Nanobody substitutions against a MoaD/ThiS family protein

The surface covered by the binder was a patch of loops and neighboring helical residues on a MoaD/ThiS family protein from a Gammaproteobacteria bacterium. It mixed nonpolar side chains with basic ones and exposed backbone. The binder was a nanobody of 120 residues. All structures and binding outcomes described here were computed rather than measured.

Target sequence: MPRVEVPPRYRVPTGGEASIEVSAKTVRGCIEAVEDKYPGFQKLVFDSKGVQKLFVSFFINGEALARDEIETPLKQDDSLEIVAAIAGG

Starting binder: QVQLQESGGGLVQPGGSLRLSCAASGSTSDIFLMGWYRQAPGKQREQVATISEDGNTRYADSVKGRFTISRDNAKNTVYLQMNSLKPEDTAVYYCNALSFEDDDDFSESWGQGTQVTVSS

Structure prediction before any mutation:
Amino acid sequence: MPRVEVPPRYRVPTGGEASIEVSAKTVRGCIEAVEDKYPGFQKLVFDSKGVQKLFVSFFINGEALARDEIETPLKQDDSLEIVAAIAGG
Amino acid sequence: QVQLQESGGGLVQPGGSLRLSCAASGSTSDIFLMGWYRQAPGKQREQVATISEDGNTRYADSVKGRFTISRDNAKNTVYLQMNSLKPEDTAVYYCNALSFEDDDDFSESWGQGTQVTVSS
């Protein structure tokens, strides 16, 4: 099962859990699986139109995913890291 | 800015009940998640229950079947009904809200906390 690595700022909905195993086949599917477990989570990642938020990046096994490639397939044991940049001035 | 005010804490005997309230004020239209958290002495703060803007709820395993979170949207108020209270439920209970800042960011707000003590 892929693992979703949650940045510290996004851990309020996950009750402090940093790493969540999910049954999903794509990046989008992983986020939806976390949402099913922790309501409110996907609104940190996607905007109201379902588009990846500007400050959100995905890494698969340490490699950056290009923006809006959320249908990218994941293998068993892949690590999906969510990185949330802090908005600056 | 969202301001949160908890109320309803107190001293109660084991097996008793309490109802906590969390009233939200300020810029409340963009709140997408509210919840209750608690912190006992010497322990880390833990999530107790959450409720999303869509009405979906989640509970910690330790409180399932005993606690119920609910929301009155007209009053921007979230409630925690706590039944069958146990000494291990003794903690300061905090209300939390997550609200959108814009399309890309969010803010979190915390109340000051209300003490719940379950003791004979």

Residues are numbered sequentially along each chain, without an antibody numbering scheme. In the starting model, CDR1 placed F32 against target K43 and L44, and L33 against target P13. Framework residues Y37 and Q47 hydrogen-bonded to the backbone of the target loop carrying V12 and P13. In CDR2, E53 formed a salt bridge with target K43, while N56 and R58 covered target K37 to P39. CDR3 reached from target V12 and P13 across to target R9, Y10, L54 and F55. This design was the first running best.

Mutant 1. N56I, R58E and F106L on the binder: predicted binding flat against the running best. In CDR2, N56 had rested on target P39, and R58 had hydrogen-bonded to the target K37 backbone while lying against Y38 and P39. Both replacements touched target V12 instead. In CDR3, position 106 left target R9, Y10 and L44 for target F55 and I86, with a backbone hydrogen bond to target A87. The binder had adopted a different pose with no clear advantage, and the substitutions were not kept.

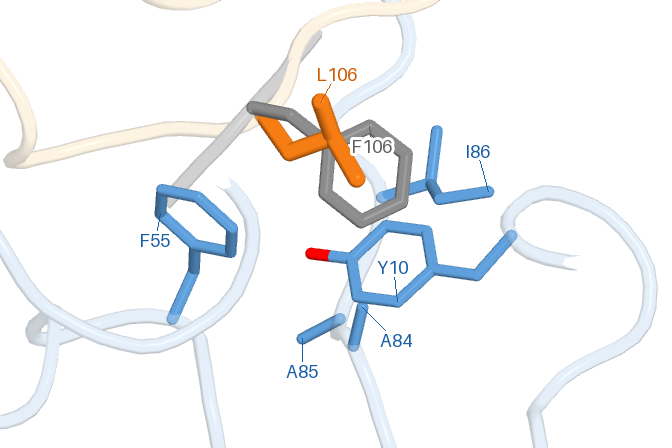
F106L near target Y10, F55 and I86, with the old binder overlaid on the new pose, the old side chain gray, the new one orange and target residues blue. The close-ups each come from a single predicted structure, whose polar contacts are dashed; some don't hold up in repeat predictions, and the text doesn't count them.

Mutant 2. With E108F, the predicted affinity of the binder for the target fell sharply. E108 in CDR3 had only grazed target V12, yet with phenylalanine there the binder could not be placed reliably. So slight a contact did not explain so large a loss. E108 stayed.

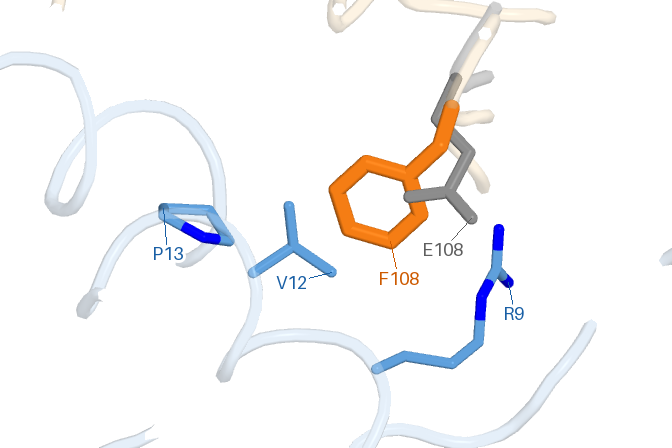
E108F beside target R9, V12 and P13.

Mutant 3. Status of T57E: computed affinity greatly diminished versus the running best. T57 in CDR2 had made marginal contact with target P39, and the mutant had no dependable pose. Threonine suits extended backbone, so its role may have been to support the shape of CDR2, though the contacts did not show this. The substitution was dropped.

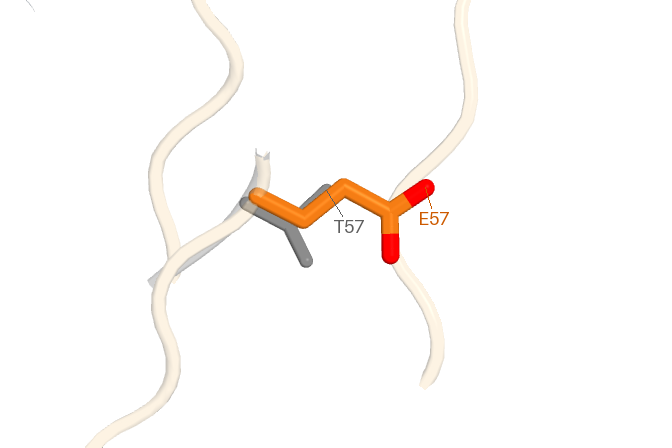
T57E, with no target residue near enough to be drawn.

Mutant 4. The F106H variant was predicted to bind the target more tightly than the running best. F106 in CDR3 had lain against target R9, Y10 and L44, with a hydrogen bond from its own backbone to R9. Histidine preserved all of this and added a hydrogen bond to the backbone of target R9, although binder D104 lost its bond to the target L54 backbone. A ring with polar nitrogens probably suited a site offering both packing surface and a free backbone partner. F106H was carried forward.

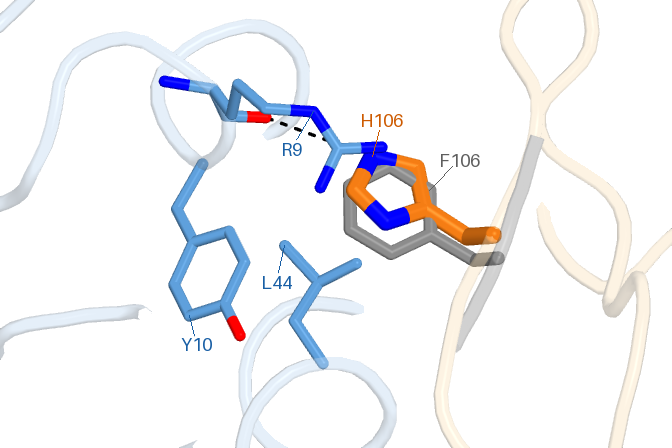
F106H among target R9, Y10 and L44.

Mutant 5. For the D54R variant, modelled affinity fell far below that of the running best. D54 in CDR2 had formed a salt bridge with target K43, whereas arginine found no lasting contact. Binder H106 also lost the hydrogen bond from its backbone to target R9. Reversing the charge beside a lysine plausibly removed an attraction and unsettled the wider interface. D54 was retained.

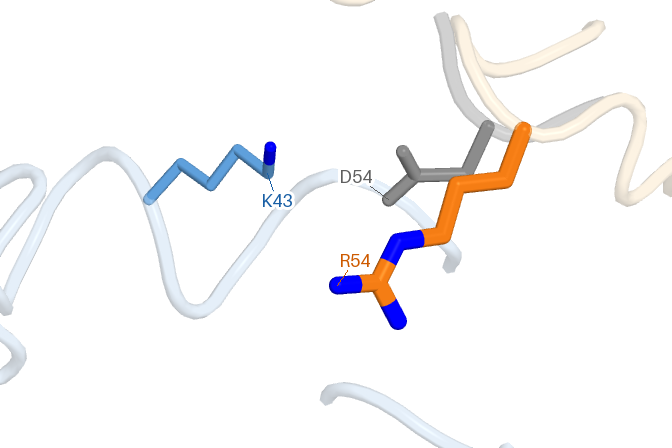
D54R and target K43.

Mutant 6. R58M on the binder: predicted binding far down against the running best. Arginine had held the target K37 backbone and lain along target Y38 and P39. Methionine sat against target R11 and V12 in a changed pose. Its side chain cannot donate a hydrogen bond, which may have cost CDR2 its anchor. The mutant was set aside.

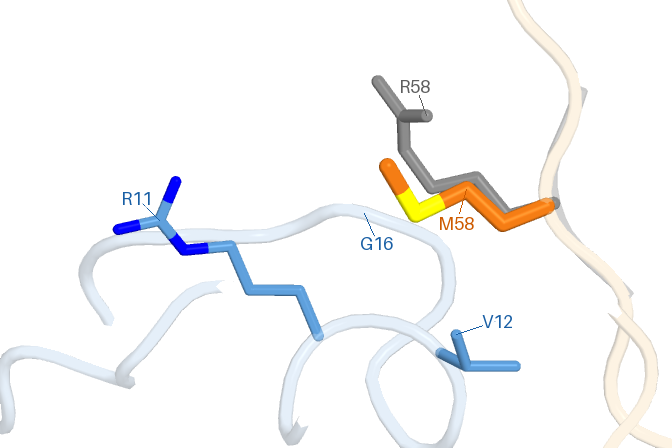
R58M near target R11, V12 and G16, with the old binder overlaid on the new pose.

Mutant 7. With T57F, R58I and L98M, the expected affinity for the target fell steeply. In CDR2, T57 had brushed target P39 and R58 had engaged target K37 to P39, while L98 in CDR3 had covered target V12 and P13. No reliable pose remained. Isoleucine, like methionine, lacked a side-chain donor at position 58, but the loss could not be assigned to any one substitution. None was kept.

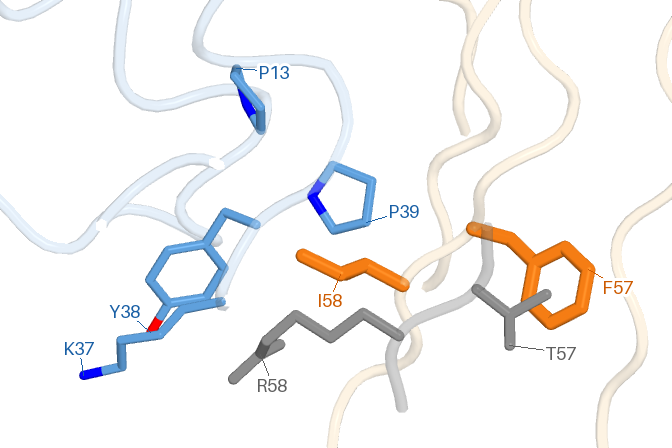
R58I and T57F with target P13, K37, Y38 and P39.

Mutant 8. Status of F32V: predicted affinity much diminished versus the running best. The CDR1 phenylalanine had rested on target K43 and L44, and the valine mutant could not be positioned with confidence. A short, branched side chain probably could not span this helical surface as the ring had. F32 stayed.

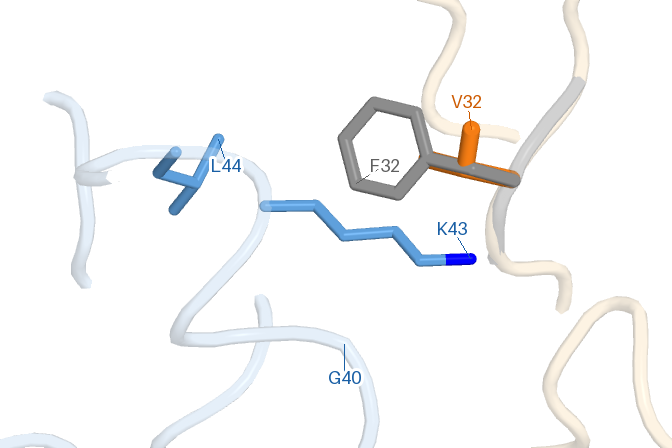
F32V near target G40, K43 and L44, with the mutant overlaid on the earlier pose.

Mutant 9. The R58H variant bound the target more tightly than the running best in the prediction. Histidine kept the hydrogen bond to the target K37 backbone and the packing against target Y38, while giving up target P39. No added contact accounted for the gain, though a compact donor may have done the same job with less flexibility to lose on binding. R58H joined F106H in the running best.

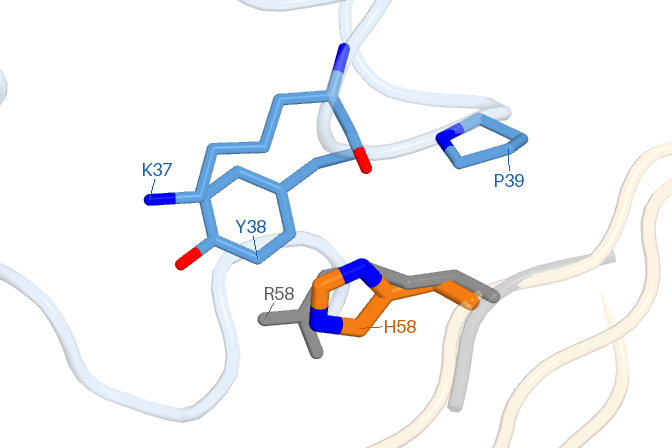
R58H beside target K37, Y38 and P39.

Mutant 10. For D54R, now on the binder carrying both histidines, computed affinity fell relative to the running best. Here D54 had only skimmed target K43, and arginine brought a positive charge close to that lysine. Binder D104 also shifted, gaining target F55, losing its packing and backbone hydrogen bond with target K53, and moving away from the like charge of target D47. Repulsion from target K43 was a plausible cause of the loss, and D54 was again retained.

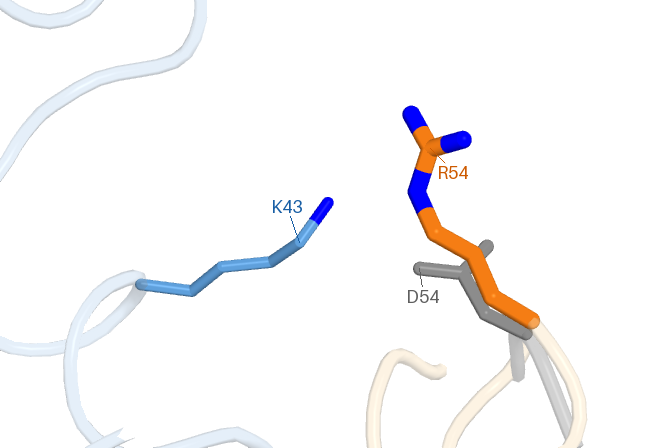
D54R shown with target K43.

Mutant 11. H106E on the binder: modelled binding sharply down against the running best. Glutamate made a salt bridge with target R9 and still touched target L44, but it lost histidine's hydrogen bonds with R9 and its packing against target Y10. Binder E108 also came off target V12. Charge pairing apparently did not make up for the ring and its close fit to the target backbone. H106 stayed.

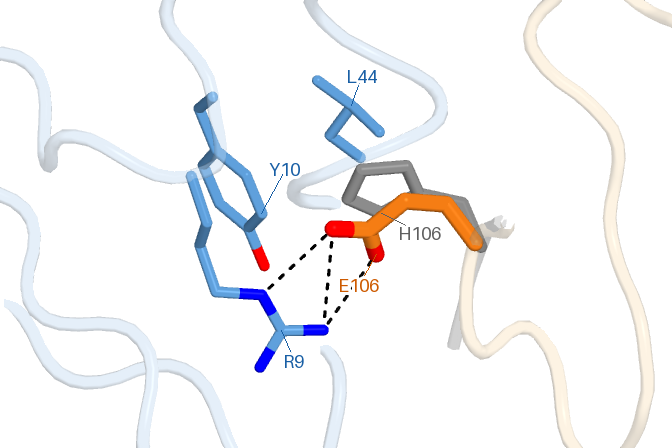
H106E among target R9, Y10 and L44.

Mutant 12. With F32M, N56S and E108L, predicted affinity fell by a wide margin. Binder F32 had covered target G40, K43 and L44, binder N56 had met target P39, and binder E108 had leaned on target V12. With all three CDRs altered, no trustworthy pose emerged. Positions 32 and 108 had each been sensitive alone, but the effects here could not be separated. All three substitutions were discarded.

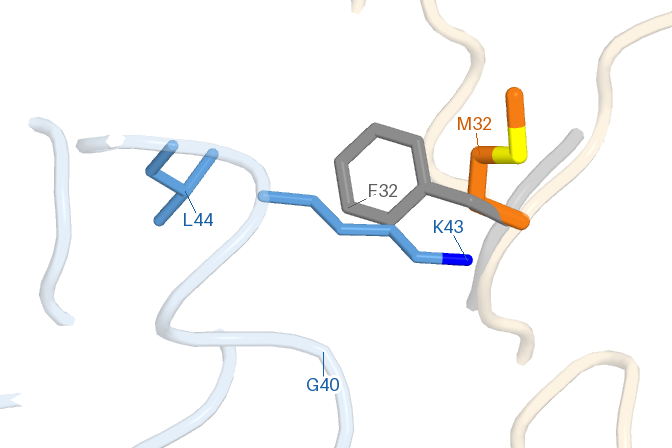
F32M near target G40, K43 and L44, with the mutant overlaid on the earlier pose.

Mutant 13. Status of E53W: expected affinity diminished versus the running best. The CDR2 glutamate had formed a salt bridge with target K43, and tryptophan made no consistent contact in its place. The lysine seemed better served from this position by an opposite charge than by aromatic bulk. The substitution was not kept.

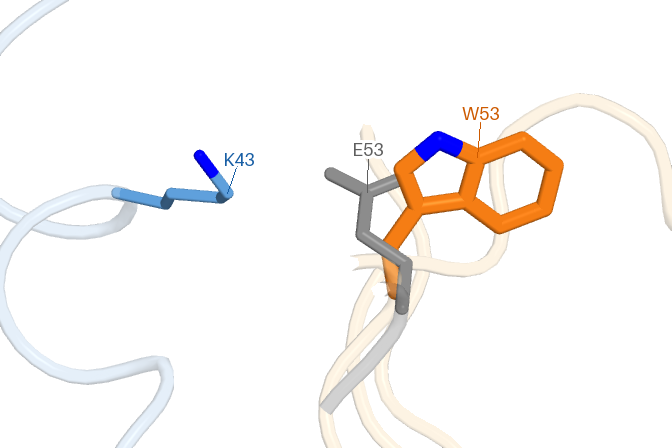
E53W and target K43.

Mutant 14. The variant with E53D, F100L and D104Q was predicted to bind more tightly than the running best. The shorter acid at position 53 preserved the salt bridge with target K43. In CDR3, F100 had rested against that lysine, whereas leucine only grazed target K43 and K53. D104 had touched target K53 and bonded to it through its own backbone, but sat near the negative charge of target D47. Neutral glutamine lay against target K53 and L54 and hydrogen-bonded to the L54 backbone.

Nearby, binder D103 gained a hydrogen bond to the target S48 backbone and contact with target D47, while binder D105 lost contact with target F55. Removing the charge at position 104 may have helped, although D103 now sat near the same target acid and no substitution was tested alone. All three were carried forward.

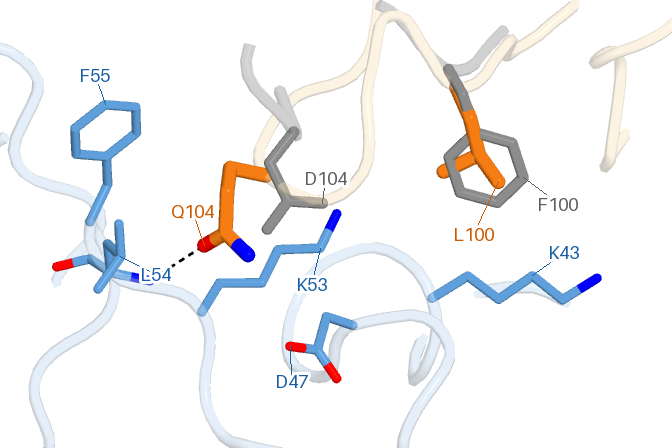
D104Q and F100L with target K43, D47, K53, L54 and F55.

Mutant 15. For the D102N variant, computed affinity stayed about level with the running best. Neither aspartate nor asparagine at this CDR3 position made a persistent target contact, consistent with the charge mattering little. The running best was unchanged.

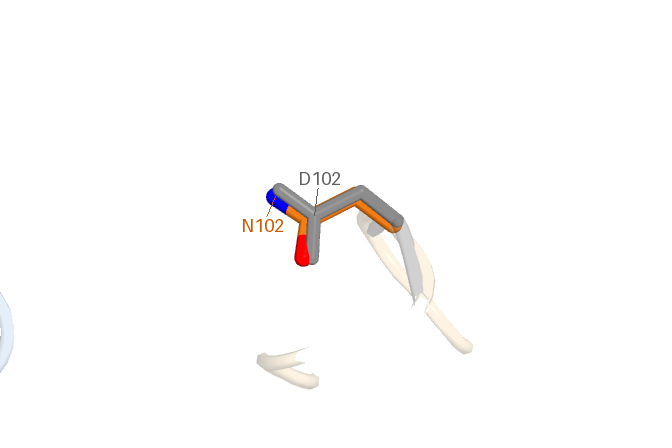
D102N, with no target residue within drawing range.

Mutant 16. F32T on the binder: predicted binding down against the running best. Threonine still reached target K43 but lost target G40 and L44. Binder H106 regained a hydrogen bond to the target R9 backbone, which apparently did not offset the reduced coverage by CDR1. F32 was retained.

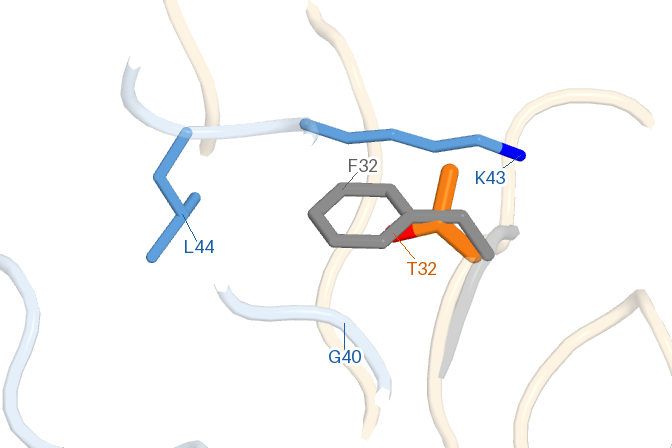
F32T beside target G40, K43 and L44.

Mutant 17. With N96R, the modelled affinity of the binder fell heavily. N96, at the base of CDR3, had scarcely reached target V12. Arginine settled against that valine, but binder Y37 lost its own packing there and binder Q47 lost its hydrogen bond to the target P13 backbone. The long, charged side chain probably crowded the framework's hold on this loop. It was not kept.

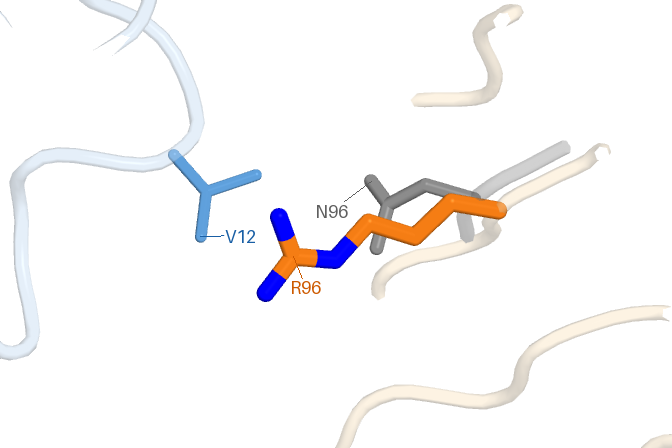
N96R next to target V12.

Mutant 18. Status of F32K: predicted affinity severely diminished versus the running best. The ring had covered target G40, K43 and L44, and with lysine no credible pose was found. Losing a broad nonpolar face and adding a positive charge near target K43 could both have contributed. F32 stayed.

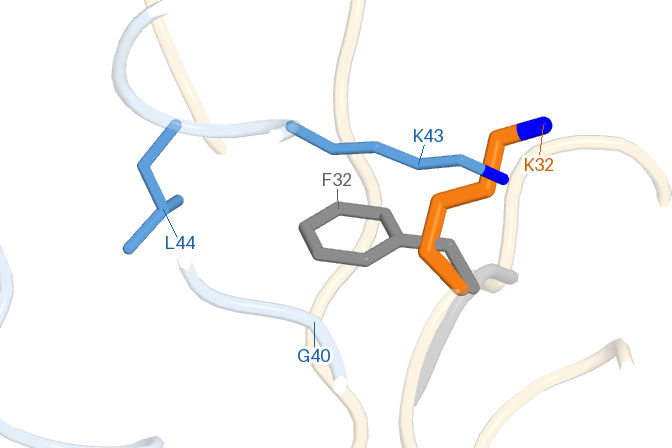
F32K near target G40, K43 and L44, with the mutant overlaid on the earlier pose.

Mutant 19. The L100E variant was expected to bind about as tightly as the running best. Leucine had lightly touched target K43 and K53, and glutamate formed a salt bridge with the latter. The cost of taking water away from both charges may have cancelled the attraction. L100 was retained.

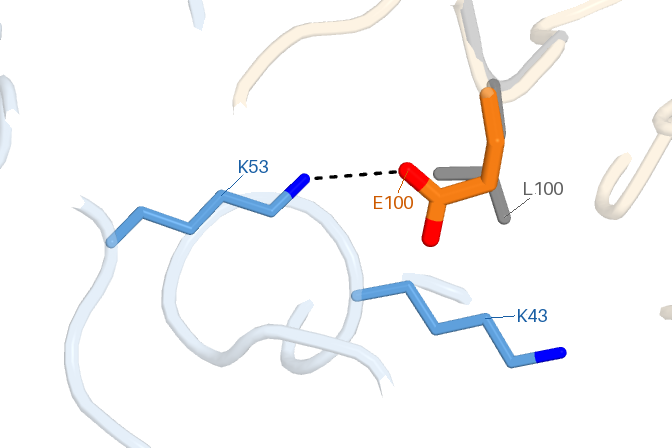
L100E with target K43 and K53.

The best design overall was mutant 14, which carried E53D, R58H, F100L, D104Q and F106H. Its predicted binding was far better than that of the starting design, and its interface was modelled with confidence.

Final binder: QVQLQESGGGLVQPGGSLRLSCAASGSTSDIFLMGWYRQAPGKQREQVATISDDGNTHYADSVKGRFTISRDNAKNTVYLQMNSLKPEDTAVYYCNALSLEDDQDHSESWGQGTQVTVSS

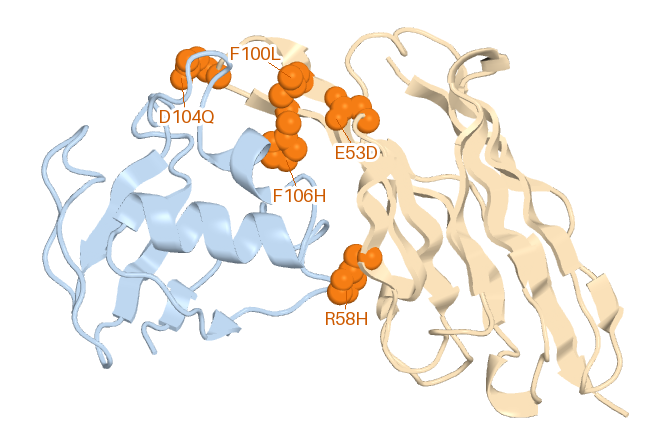
The whole final complex, with the target pale blue, the binder pale orange and side chains that differ from the start as orange spheres.

For this target, the predictions favored a binder that combined nonpolar packing with hydrogen bonds to exposed backbone. Phenylalanine was preferred at binder position 32, over target G40, K43 and L44. Histidine, a ring that can also hydrogen-bond, was preferred at 58 beside target K37 and Y38, and at 106 beside target R9, Y10 and L44. Binder L33, Y37, Q47 and L98 held the target loop around V12 and P13. An acid at binder 53 paired with target K43, and binder D105 paired with target R9. Neutral glutamine at 104 fitted against target K53 and L54, though it was favored only as part of a group.

The predictions disfavored small or charged residues at binder 32, tryptophan at 53, arginine at 54 or 96, a nonpolar side chain at 58 and glutamate at 106. They also argued for caution at lightly contacting positions such as 57 and 108, and against assuming that a new salt bridge would tighten binding.